The target is an alpha/beta hydrolase from Microbacterium aerolatum.

Target sequence: MSDEDMSVESWALPIRSAVADLGPDDLVAGHSFGGSILLTVLGERAWRVRRVHLLAMPNWGADGWEVEEYDFDGPEPPQSLTLHHCRDDTVVPFAHLALNTRMLPGARVEAHATGGHQFEDELPELLGA

Starting antibody Fv, with heavy (HC) and light (LC) chains each numbered sequentially: VH: QVQLVESGGGVVQPGRSLRLSCAASGFTFSDYNMHWVRQTTGKGLEWVAIIGANGRAKYYADSVKGRLTISRDNSKNTLYLQMNSLRVEDTALYYCARTYFDVEKATYYLDIWGQGTMVTVSS VL: DIQMTQSPSTLSASVGDRVTITCRASQSIDDELAWYQQKPGKAPNLLIYKASTLQSGVPSRFSGSGSGTEFTLTISSLQPDDFATYYCQQNDGYYTFGQGTRVEIK

This is the structural model for those sequences.
């Protein structure tokens, strides 16, 4: 993927398509930057999916990575959100979890001792173990 | 030095409106999620609402959805609760509280509370 | 909403007694439970968070245990300062409080 593929719209198109096919008993997970875009997509309209997991999502605000295009500025979506982060993540620092709790006060939080950025040996029920 | 002070309580008739304020001092208000919690002798403590640090995300207890609105003005270090269509069962002592996120335990708790402001709804 | 049920609602005890208060959640909350103490005319104070971690400054006679749906607050030797109302609170799905347990002298 080129750097041009990091635009919100190029990522959002396939995510909208995937979310549109989901119903209330389904769940959806977004990893890393894909989690940031999933969060934005969920704010666009009423979707039927109710359960959302955001894995190792960067914070793009002033105290995070400071990219206005990616910074979530909408109201929290109505879905049940769970934020996951491994303490040993070397790509997105664990400190981003706390920053995300400030913009998503209704989200559940799950910290994982290990697993890195890819959640290795973690969340087998969610990641298709 | 860390302090929350609620105000705006009073006696009102059912169906009326009231706006509560919570003034924060001694900490960086804009870094913290904030709550309203109310208390009655019959039900004890009842969570009312939470607002995210930047003021955008808001959640409400089912008992108050559509009638109570939480908001904040970070430039004034002030939390608000707009209370509309008040009912007798909204009679309570209303606290504001600060949410602390403990990074080591990856959990939340309410570490700083105000002393409360009394709202009485009666005819 | 996750319902939190405390028992007993009121407890009479003497100084020096071991006191046990139980909190039950309507669904598993893992260990996402806090205990607060409230004295008359005062705001609540945090005693325990994450089911069993004592807040700084809380006397060691307080302890918390449990996970899943059943949780216990124990005061090993009740002191005069401990006559108060105690609330559990879950934070796994928003926030809900138990109805409170009043610990009285007698």
């Amino acid at each position: 993927m080129s750097d041009e593929d990091m635009s919100v719209e190029s990522w959002a198109l396939p995510i909208r398509s995937a979310v549109a096919d989901l119903g209330p008993d389904d769940l959806v997970a977004g990893h890393s930057f894909g989690g940031s875009i999933l969060l934005t997509v969920l704010g666009e309209r009423a979707w039927r999916v109710r359960r959302v997991h955001l894995l190792a999502m960067p914070n793009w605000g002033a105290d995070g990575w400071e990219v206005e295009e990616y910074d979530f500025d909408g109201p929290e979506p109505p879905q049940s959100l769970t934020l996951h982060h491994c303490r040993d993540d070397t790509v997105v620092p664990f400190a981003h979890l706390a920053l995300n709790t400030r913009m998503l006060p209704g989200a559940r939080v799950e910290a994982h001792a290990t697993g890195g950025h890819q959640f290795e040996d973690e969340l087998p029920e969610l990641l298709g173990a | 030095q860390v302090q929350l002070v609620e105000s705006g309580g009073g006696v009102v008739q059912p169906g009326r409106s009231l706006r509560l304020s919570c003034a924060a001092s001694g900490f960086t208000f804009s870094d913290y999620n904030m709550h309203w919690v109310r208390q009655t002798t019959g039900k004890g403590l009842e969570w009312v609402a939470i607002i995210g640090a930047n003021g955008r995300a808001k959640y409400y207890a089912d008992s108050v959805k559509g009638r109570l609105t939480i908001s904040r003005d970070n430039s004034k270090n002030t939390l608000y609760l707009q209370m509309n269509s008040l009912r007798v069962e909204d009679t309570a002592l209303y606290y504001c509280a600060r949410t602390y996120f403990d990074v080591e335990k990856a959990t939340y708790y309410l570490d700083i509370w105000g002393q409360g402001t009394m709202v009485t709804v009666s005819s | 909403d996750i319902q939190m049920t405390q028992s007993p609602s009121t407890l009479s005890a003497s100084v020096g007694d071991r006191v046990t208060i139980t909190c039950r959640a309507s669904q598993s909350i893992d260990d996402e439970l806090a205990w607060y103490q409230q004295k008359p005319g005062k705001a609540p104070n945090l005693l325990i968070y994450k089911a069993s971690t004592l807040q700084s400054g809380v006397p060691s006679r307080f302890s918390g245990s449990g996970s899943g749906t059943e949780f216990t607050l124990t005061i090993s030797s009740l002191q005069p300062d401990d006559f108060a109302t105690y609330y559990c609170q879950q934070n796994d799905g928003y926030y809900t409080f138990g109805q409170g347990t009043r610990v009285e002298i007698k």

Every structure and binding outcome here is a computed prediction, and nothing was measured.

Q: Do HC p.Asp31Glu and HC p.Asn33Glu improve predicted affinity?

A: No, predicted affinity drops sharply. In the parent, these CDR-H1 residues both pack against target Arg102. Asp31 also forms a salt bridge and a backbone hydrogen bond with it, while Asn33 hydrogen-bonds to the backbone of target Thr101. The design has no reliable pose, but longer side chains may disturb this fit, and glutamate lacks asparagine's amide donor.

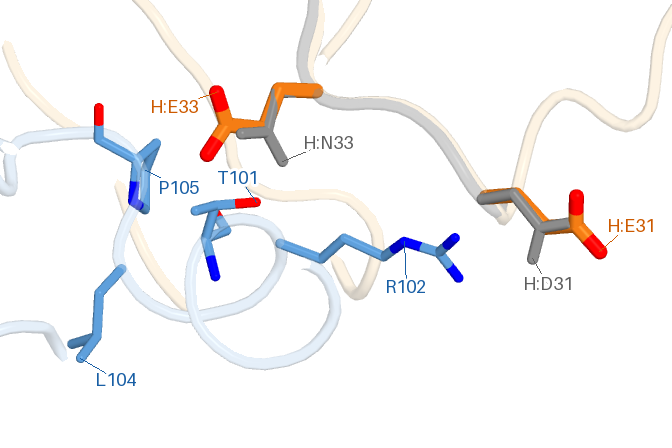
HC p.Asp31Glu and p.Asn33Glu are overlaid on the parent's pose near target Thr101 and Arg102, with old side chains gray, new ones orange and target residues blue. Here and below, any dashes link polar atoms that lie close in one sampled model; the discussion ignores those that don't recur across predictions.

Q: How would binding shift with HC p.Ala57Arg and HC p.Glu104Asp?

A: It is predicted to weaken greatly. Ala57 in CDR-H2 rests against target Pro105, and Glu104 in CDR-H3 makes a backbone hydrogen bond with target Arg87. The design cannot be placed with confidence. Either the long cation or the shortened acid could be responsible.

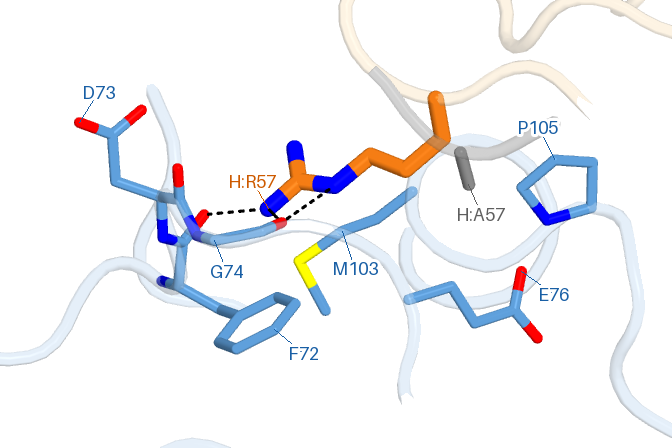
HC p.Ala57Arg is shown near target Glu76 and Pro105.

Q: Would HC p.Asp102Ser and HC p.Ala106Val strengthen the grip on the target?

A: No, the modelled grip is far weaker. In CDR-H3, Asp102 has no lasting target contact, and Ala106 only grazes target Arg87, Val109 and Ala111. These sparse contacts do not explain the loss of a dependable pose, though the residues may help shape the loop.

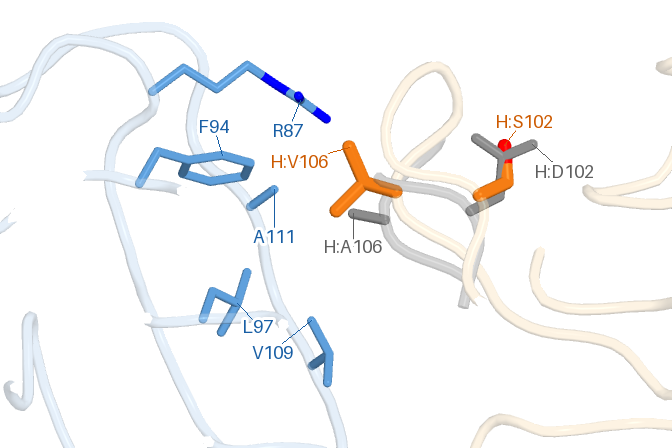
HC p.Asp102Ser and p.Ala106Val are overlaid on the parent's pose near target Arg87, Val109 and Ala111.

Q: Are HC p.Ile51Leu and HC p.Phe101Val likely to strengthen binding?

A: No, they are expected to weaken it severely. Ile51 in CDR-H2 just brushes target Pro105, whereas Phe101 in CDR-H3 spans Ala98 and Thr101 on a target helix and Val109 on a strand. No convincing pose emerges. Valine may be too small to cover that patch, although its effect is not isolated.

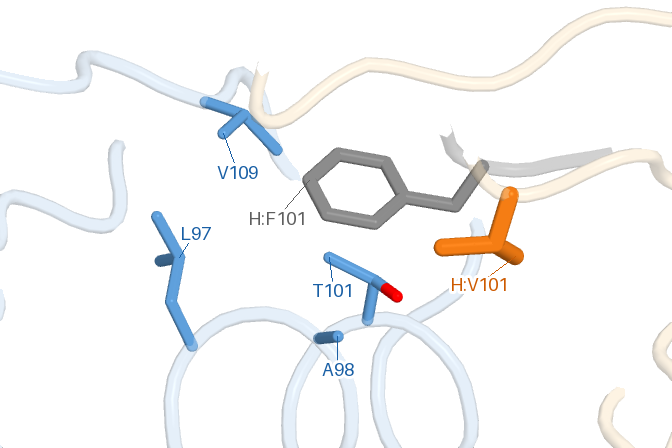
HC p.Phe101Val is shown with target Ala98, Thr101 and Val109.

Q: Does HC p.Tyr59Asp improve predicted affinity?

A: No, predicted affinity is steady, and the parent stays. Tyr59 in CDR-H2 lies against target loop residues Glu76, Pro105 and Gly106, while aspartate makes no stable contact. Elsewhere, HC Phe101 gains packing on target Leu97, and HC Ala106 on target Ala111. The ring seems dispensable, or these gains offset its loss.

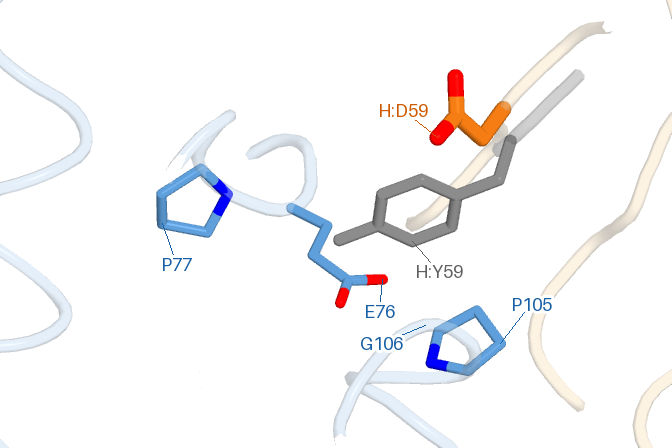
HC p.Tyr59Asp is shown beside target Glu76, Pro105 and Gly106.

Q: How would binding shift with HC p.Asn33Trp and LC p.Asp92Trp?

A: It would weaken greatly in the prediction, with no trustworthy pose. HC Asn33 normally bonds to the backbone of target Thr101, and LC Asp92 in CDR-L3 forms a salt bridge and a backbone hydrogen bond with target Arg108. Tryptophan cannot supply that charge, and its bulk may crowd either site.

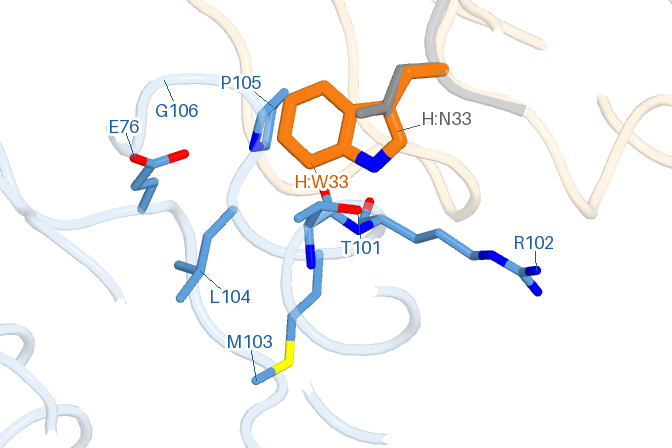
HC p.Asn33Trp is overlaid on the parent's pose near target Thr101 and Arg102.

Q: Would HC p.Ala57Lys and HC p.Val103Glu strengthen the grip?

A: No, the computed grip is much weaker. Ala57 touches target Pro105, while Val103 in CDR-H3 packs on target Phe94 and makes a backbone hydrogen bond with target Arg87. Both mutations put a long, charged side chain at a nonpolar contact. The resulting pose is too uncertain to show which matters.

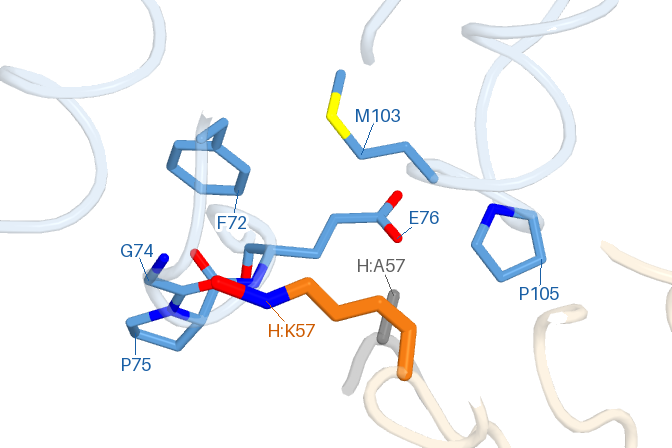
HC p.Ala57Lys is shown near target Glu76 and Pro105.

Q: Are LC p.Gly93Ser and LC p.Tyr94Gly likely to strengthen binding?

A: No, they are predicted to be about neutral and are not kept. In CDR-L3, Gly93 skims target Arg108 and Tyr94 packs against target Gly106, but neither replacement holds a contact. LC Tyr95 gains a hydrogen bond to the backbone of target Pro105, while HC Tyr59 loses its packing on that proline. This edge of the interface appears adaptable.

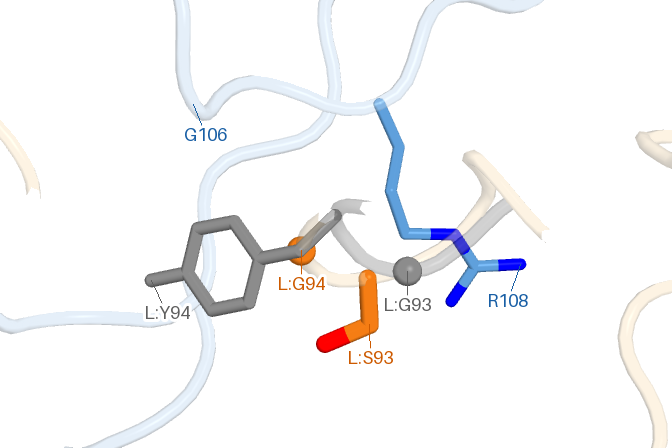
LC p.Gly93Ser and p.Tyr94Gly are shown with target Gly106 and Arg108.

Q: Do HC p.Ile50Tyr and LC p.Glu32Ile improve predicted affinity?

A: No, predicted affinity falls steeply. HC Ile50 in CDR-H2 packs against target Pro105, and LC Glu32 in CDR-L1 lightly touches target Val109. Tyrosine may be too large beside the proline, but without a credible pose, neither mutation can be singled out.

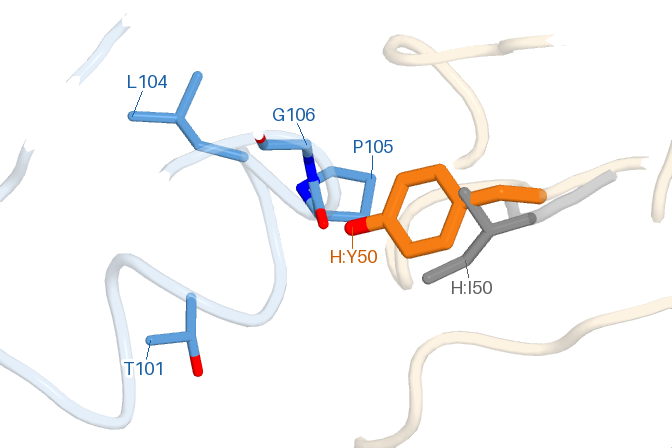
HC p.Ile50Tyr is overlaid on the parent's pose near target Pro105.

Q: How would binding shift with HC p.Asn33Thr and HC p.Ala106Ser?

A: It is expected to weaken greatly, and the pose is unresolved. Threonine may be too short to reproduce Asn33's bond to target Thr101, while serine adds polarity close to target Val109 and Ala111. Glutamate, tryptophan and threonine at HC 33 all accompany large losses, suggesting a specific need for asparagine, though each comes with a second mutation.

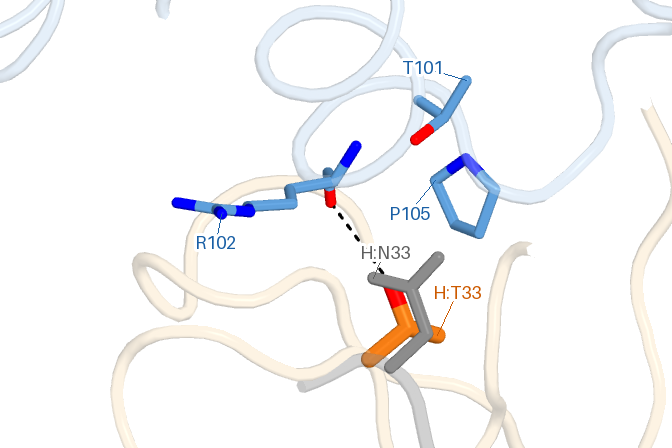
HC p.Asn33Thr is shown with target Thr101 and Arg102.

Q: Would HC p.Val103Glu alone strengthen the grip?

A: Yes, it strengthens predicted binding, and this design becomes the parent. Glu103 keeps the backbone hydrogen bond with target Arg87 but loses valine's packing on target Phe94, while HC Phe101 gains contact with target Leu97. The loop may settle more favorably, though the contacts do not fully explain the gain. The result also points to Lys57 as the problem in the earlier pairing.

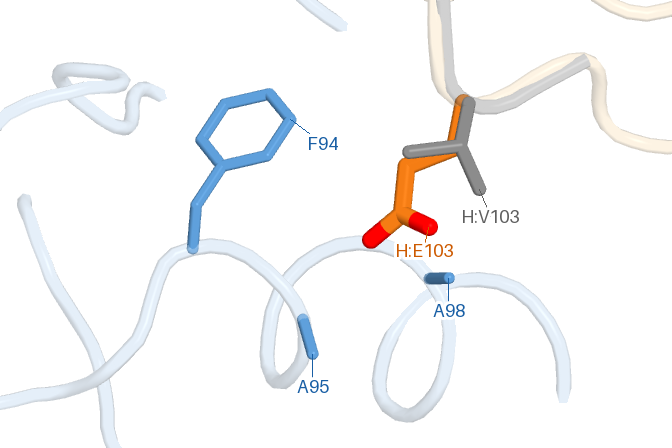
HC p.Val103Glu is shown near target Phe94, Ala95 and Ala98.

Q: Are HC p.Gly52Pro and HC p.Tyr59Phe likely to strengthen binding?

A: No, the prediction is a large loss. In CDR-H2, Gly52 only brushes target Arg102 and Pro105, whereas proline packs on target Met103 and Pro105. Phe59 loses this parent's hydrogen bonds to target Glu76 and the Pro77 backbone, along with its packing. HC Arg56 also loses its bond to the backbone of target Asp73, and HC Ala57 leaves Pro105. Since aspartate was tolerated at 59, a loop distorted by proline is a plausible cause.

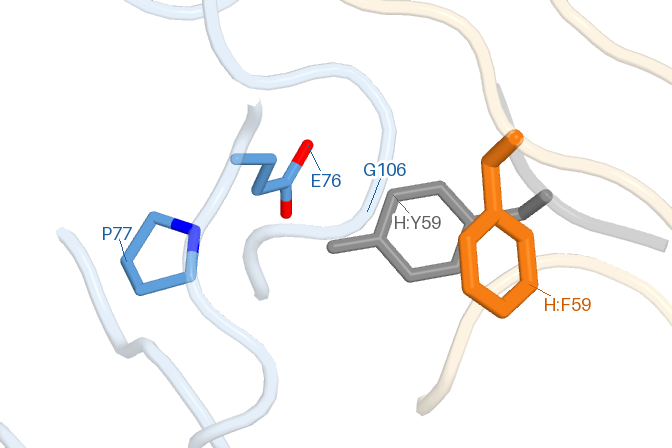
HC p.Tyr59Phe is shown with target Glu76, Pro77 and Gly106.

Q: Do HC p.Ala57Phe and HC p.Glu103Val improve predicted affinity?

A: No, predicted affinity drops sharply. Ala57 packs on target Glu76 and Pro105, and phenylalanine extends this to Phe72, Pro75, Met103 and Leu104. Val103 regains target Phe94 and keeps the Arg87 bond, but undoes a favorable mutation. The extra packing does not compensate, and the ring may strain the fit of CDR-H2.

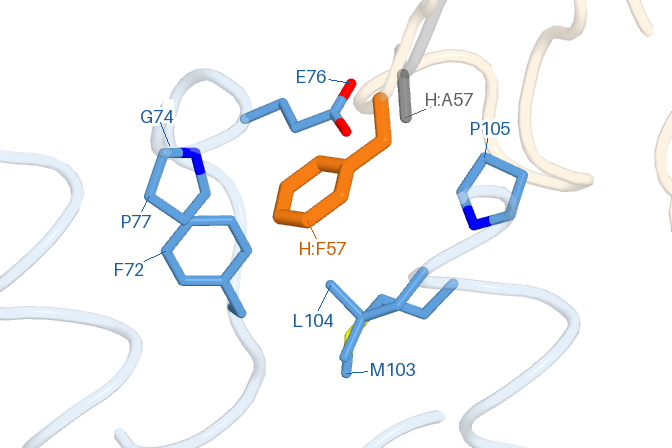
HC p.Ala57Phe is shown among target Phe72, Glu76, Met103 and Pro105.

Q: How would binding shift with HC p.Arg56Asn and LC p.Tyr94Leu?

A: It is predicted to strengthen, and both mutations join Glu103 in the new parent. Like arginine, HC Asn56 in CDR-H2 packs on target Asp73 and hydrogen-bonds to its backbone. LC Leu94 grazes target Gly106, as tyrosine does in the parent. The unchanged contacts leave the gain unexplained, although asparagine may make the same bond with less flexibility to give up.

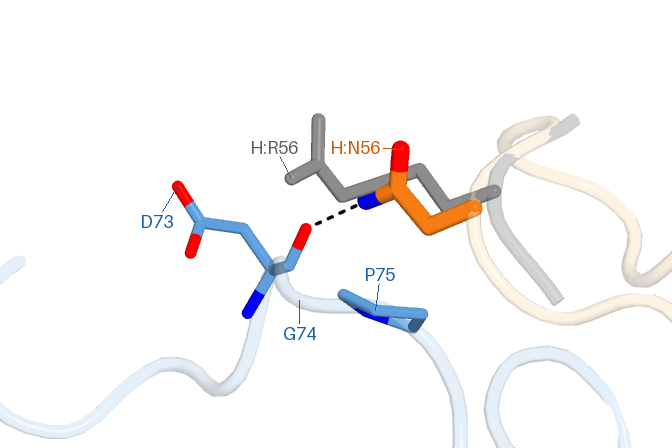
HC p.Arg56Asn is shown beside target Asp73.

Q: Would HC p.Tyr108Lys and LC p.Glu32Lys strengthen the grip?

A: Yes, the modelled grip tightens, and both are kept. HC Tyr108 in CDR-H3 packs on target Thr101 and Val109 and bonds to the Ala107 backbone, whereas lysine merely skims Pro105 and Ala107. LC Glu32 has only a glancing contact with target Val109, but Lys32 hydrogen-bonds to its backbone and forms a salt bridge with target Glu110. LC Asp92 trades its backbone hydrogen bond with target Arg108 for packing, and HC Glu103 loses its bond with target Arg87. The charge reversal facing Glu110 plausibly drives the gain, but it is not tested alone.

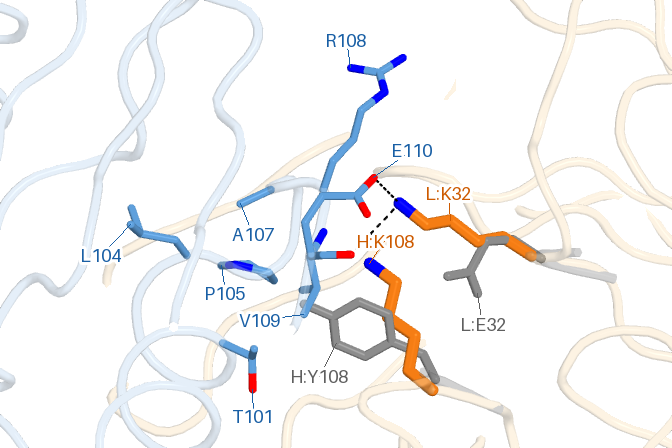
HC p.Tyr108Lys and LC p.Glu32Lys are shown with target Thr101, Ala107, Val109 and Glu110.

The best design carries HC p.Arg56Asn, p.Val103Glu and p.Tyr108Lys with LC p.Glu32Lys and p.Tyr94Leu. It has a confidently modelled interface and is predicted to bind far better than the starting antibody.

Final sequence: VH: QVQLVESGGGVVQPGRSLRLSCAASGFTFSDYNMHWVRQTTGKGLEWVAIIGANGNAKYYADSVKGRLTISRDNSKNTLYLQMNSLRVEDTALYYCARTYFDEEKATKYLDIWGQGTMVTVSS VL: DIQMTQSPSTLSASVGDRVTITCRASQSIDDKLAWYQQKPGKAPNLLIYKASTLQSGVPSRFSGSGSGTEFTLTISSLQPDDFATYYCQQNDGLYTFGQGTRVEIK

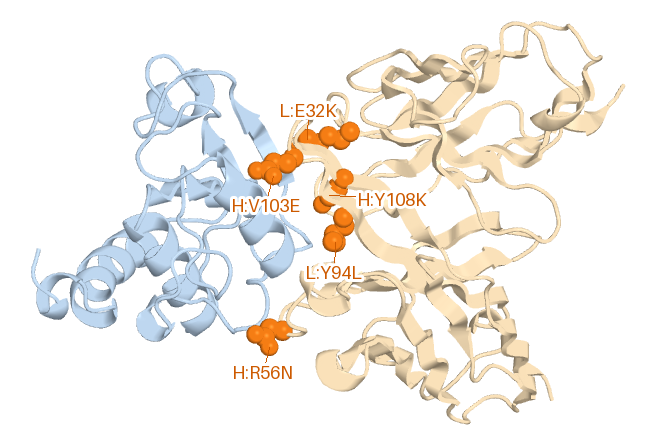
The whole final complex shows the target in pale blue, the binder in pale orange and the mutated side chains as orange spheres.

Along the target helix, the predictions favor an acid at HC 31 for Arg102, asparagine at HC 33 for the Thr101 backbone, and phenylalanine at HC 101 across Ala98, Thr101 and Val109. They prefer glutamate to valine at HC 103, where it packs on target Phe94 in the final complex. On the target strand, they favor complementary charges, with LC Asp92 facing Arg108 and LC Lys32 facing Glu110.

Around the target loops, the favored design keeps HC Ile50 and a small HC Ala57 against Pro105, and uses HC Asn56 to bond to Asp73. Backbone hydrogen bonds also link HC Ala53 to target Arg102 and HC Glu104 to target Arg87. The tyrosines at HC 59, HC 108 and LC 94 appear replaceable.

The predictions argue against long or bulky residues at HC 57, proline at HC 52, a smaller side chain at HC 101, and replacing HC Asn33 or Ala106. These warnings rest on paired mutations, so each is an inference. Added contacts alone do not ensure better predicted binding.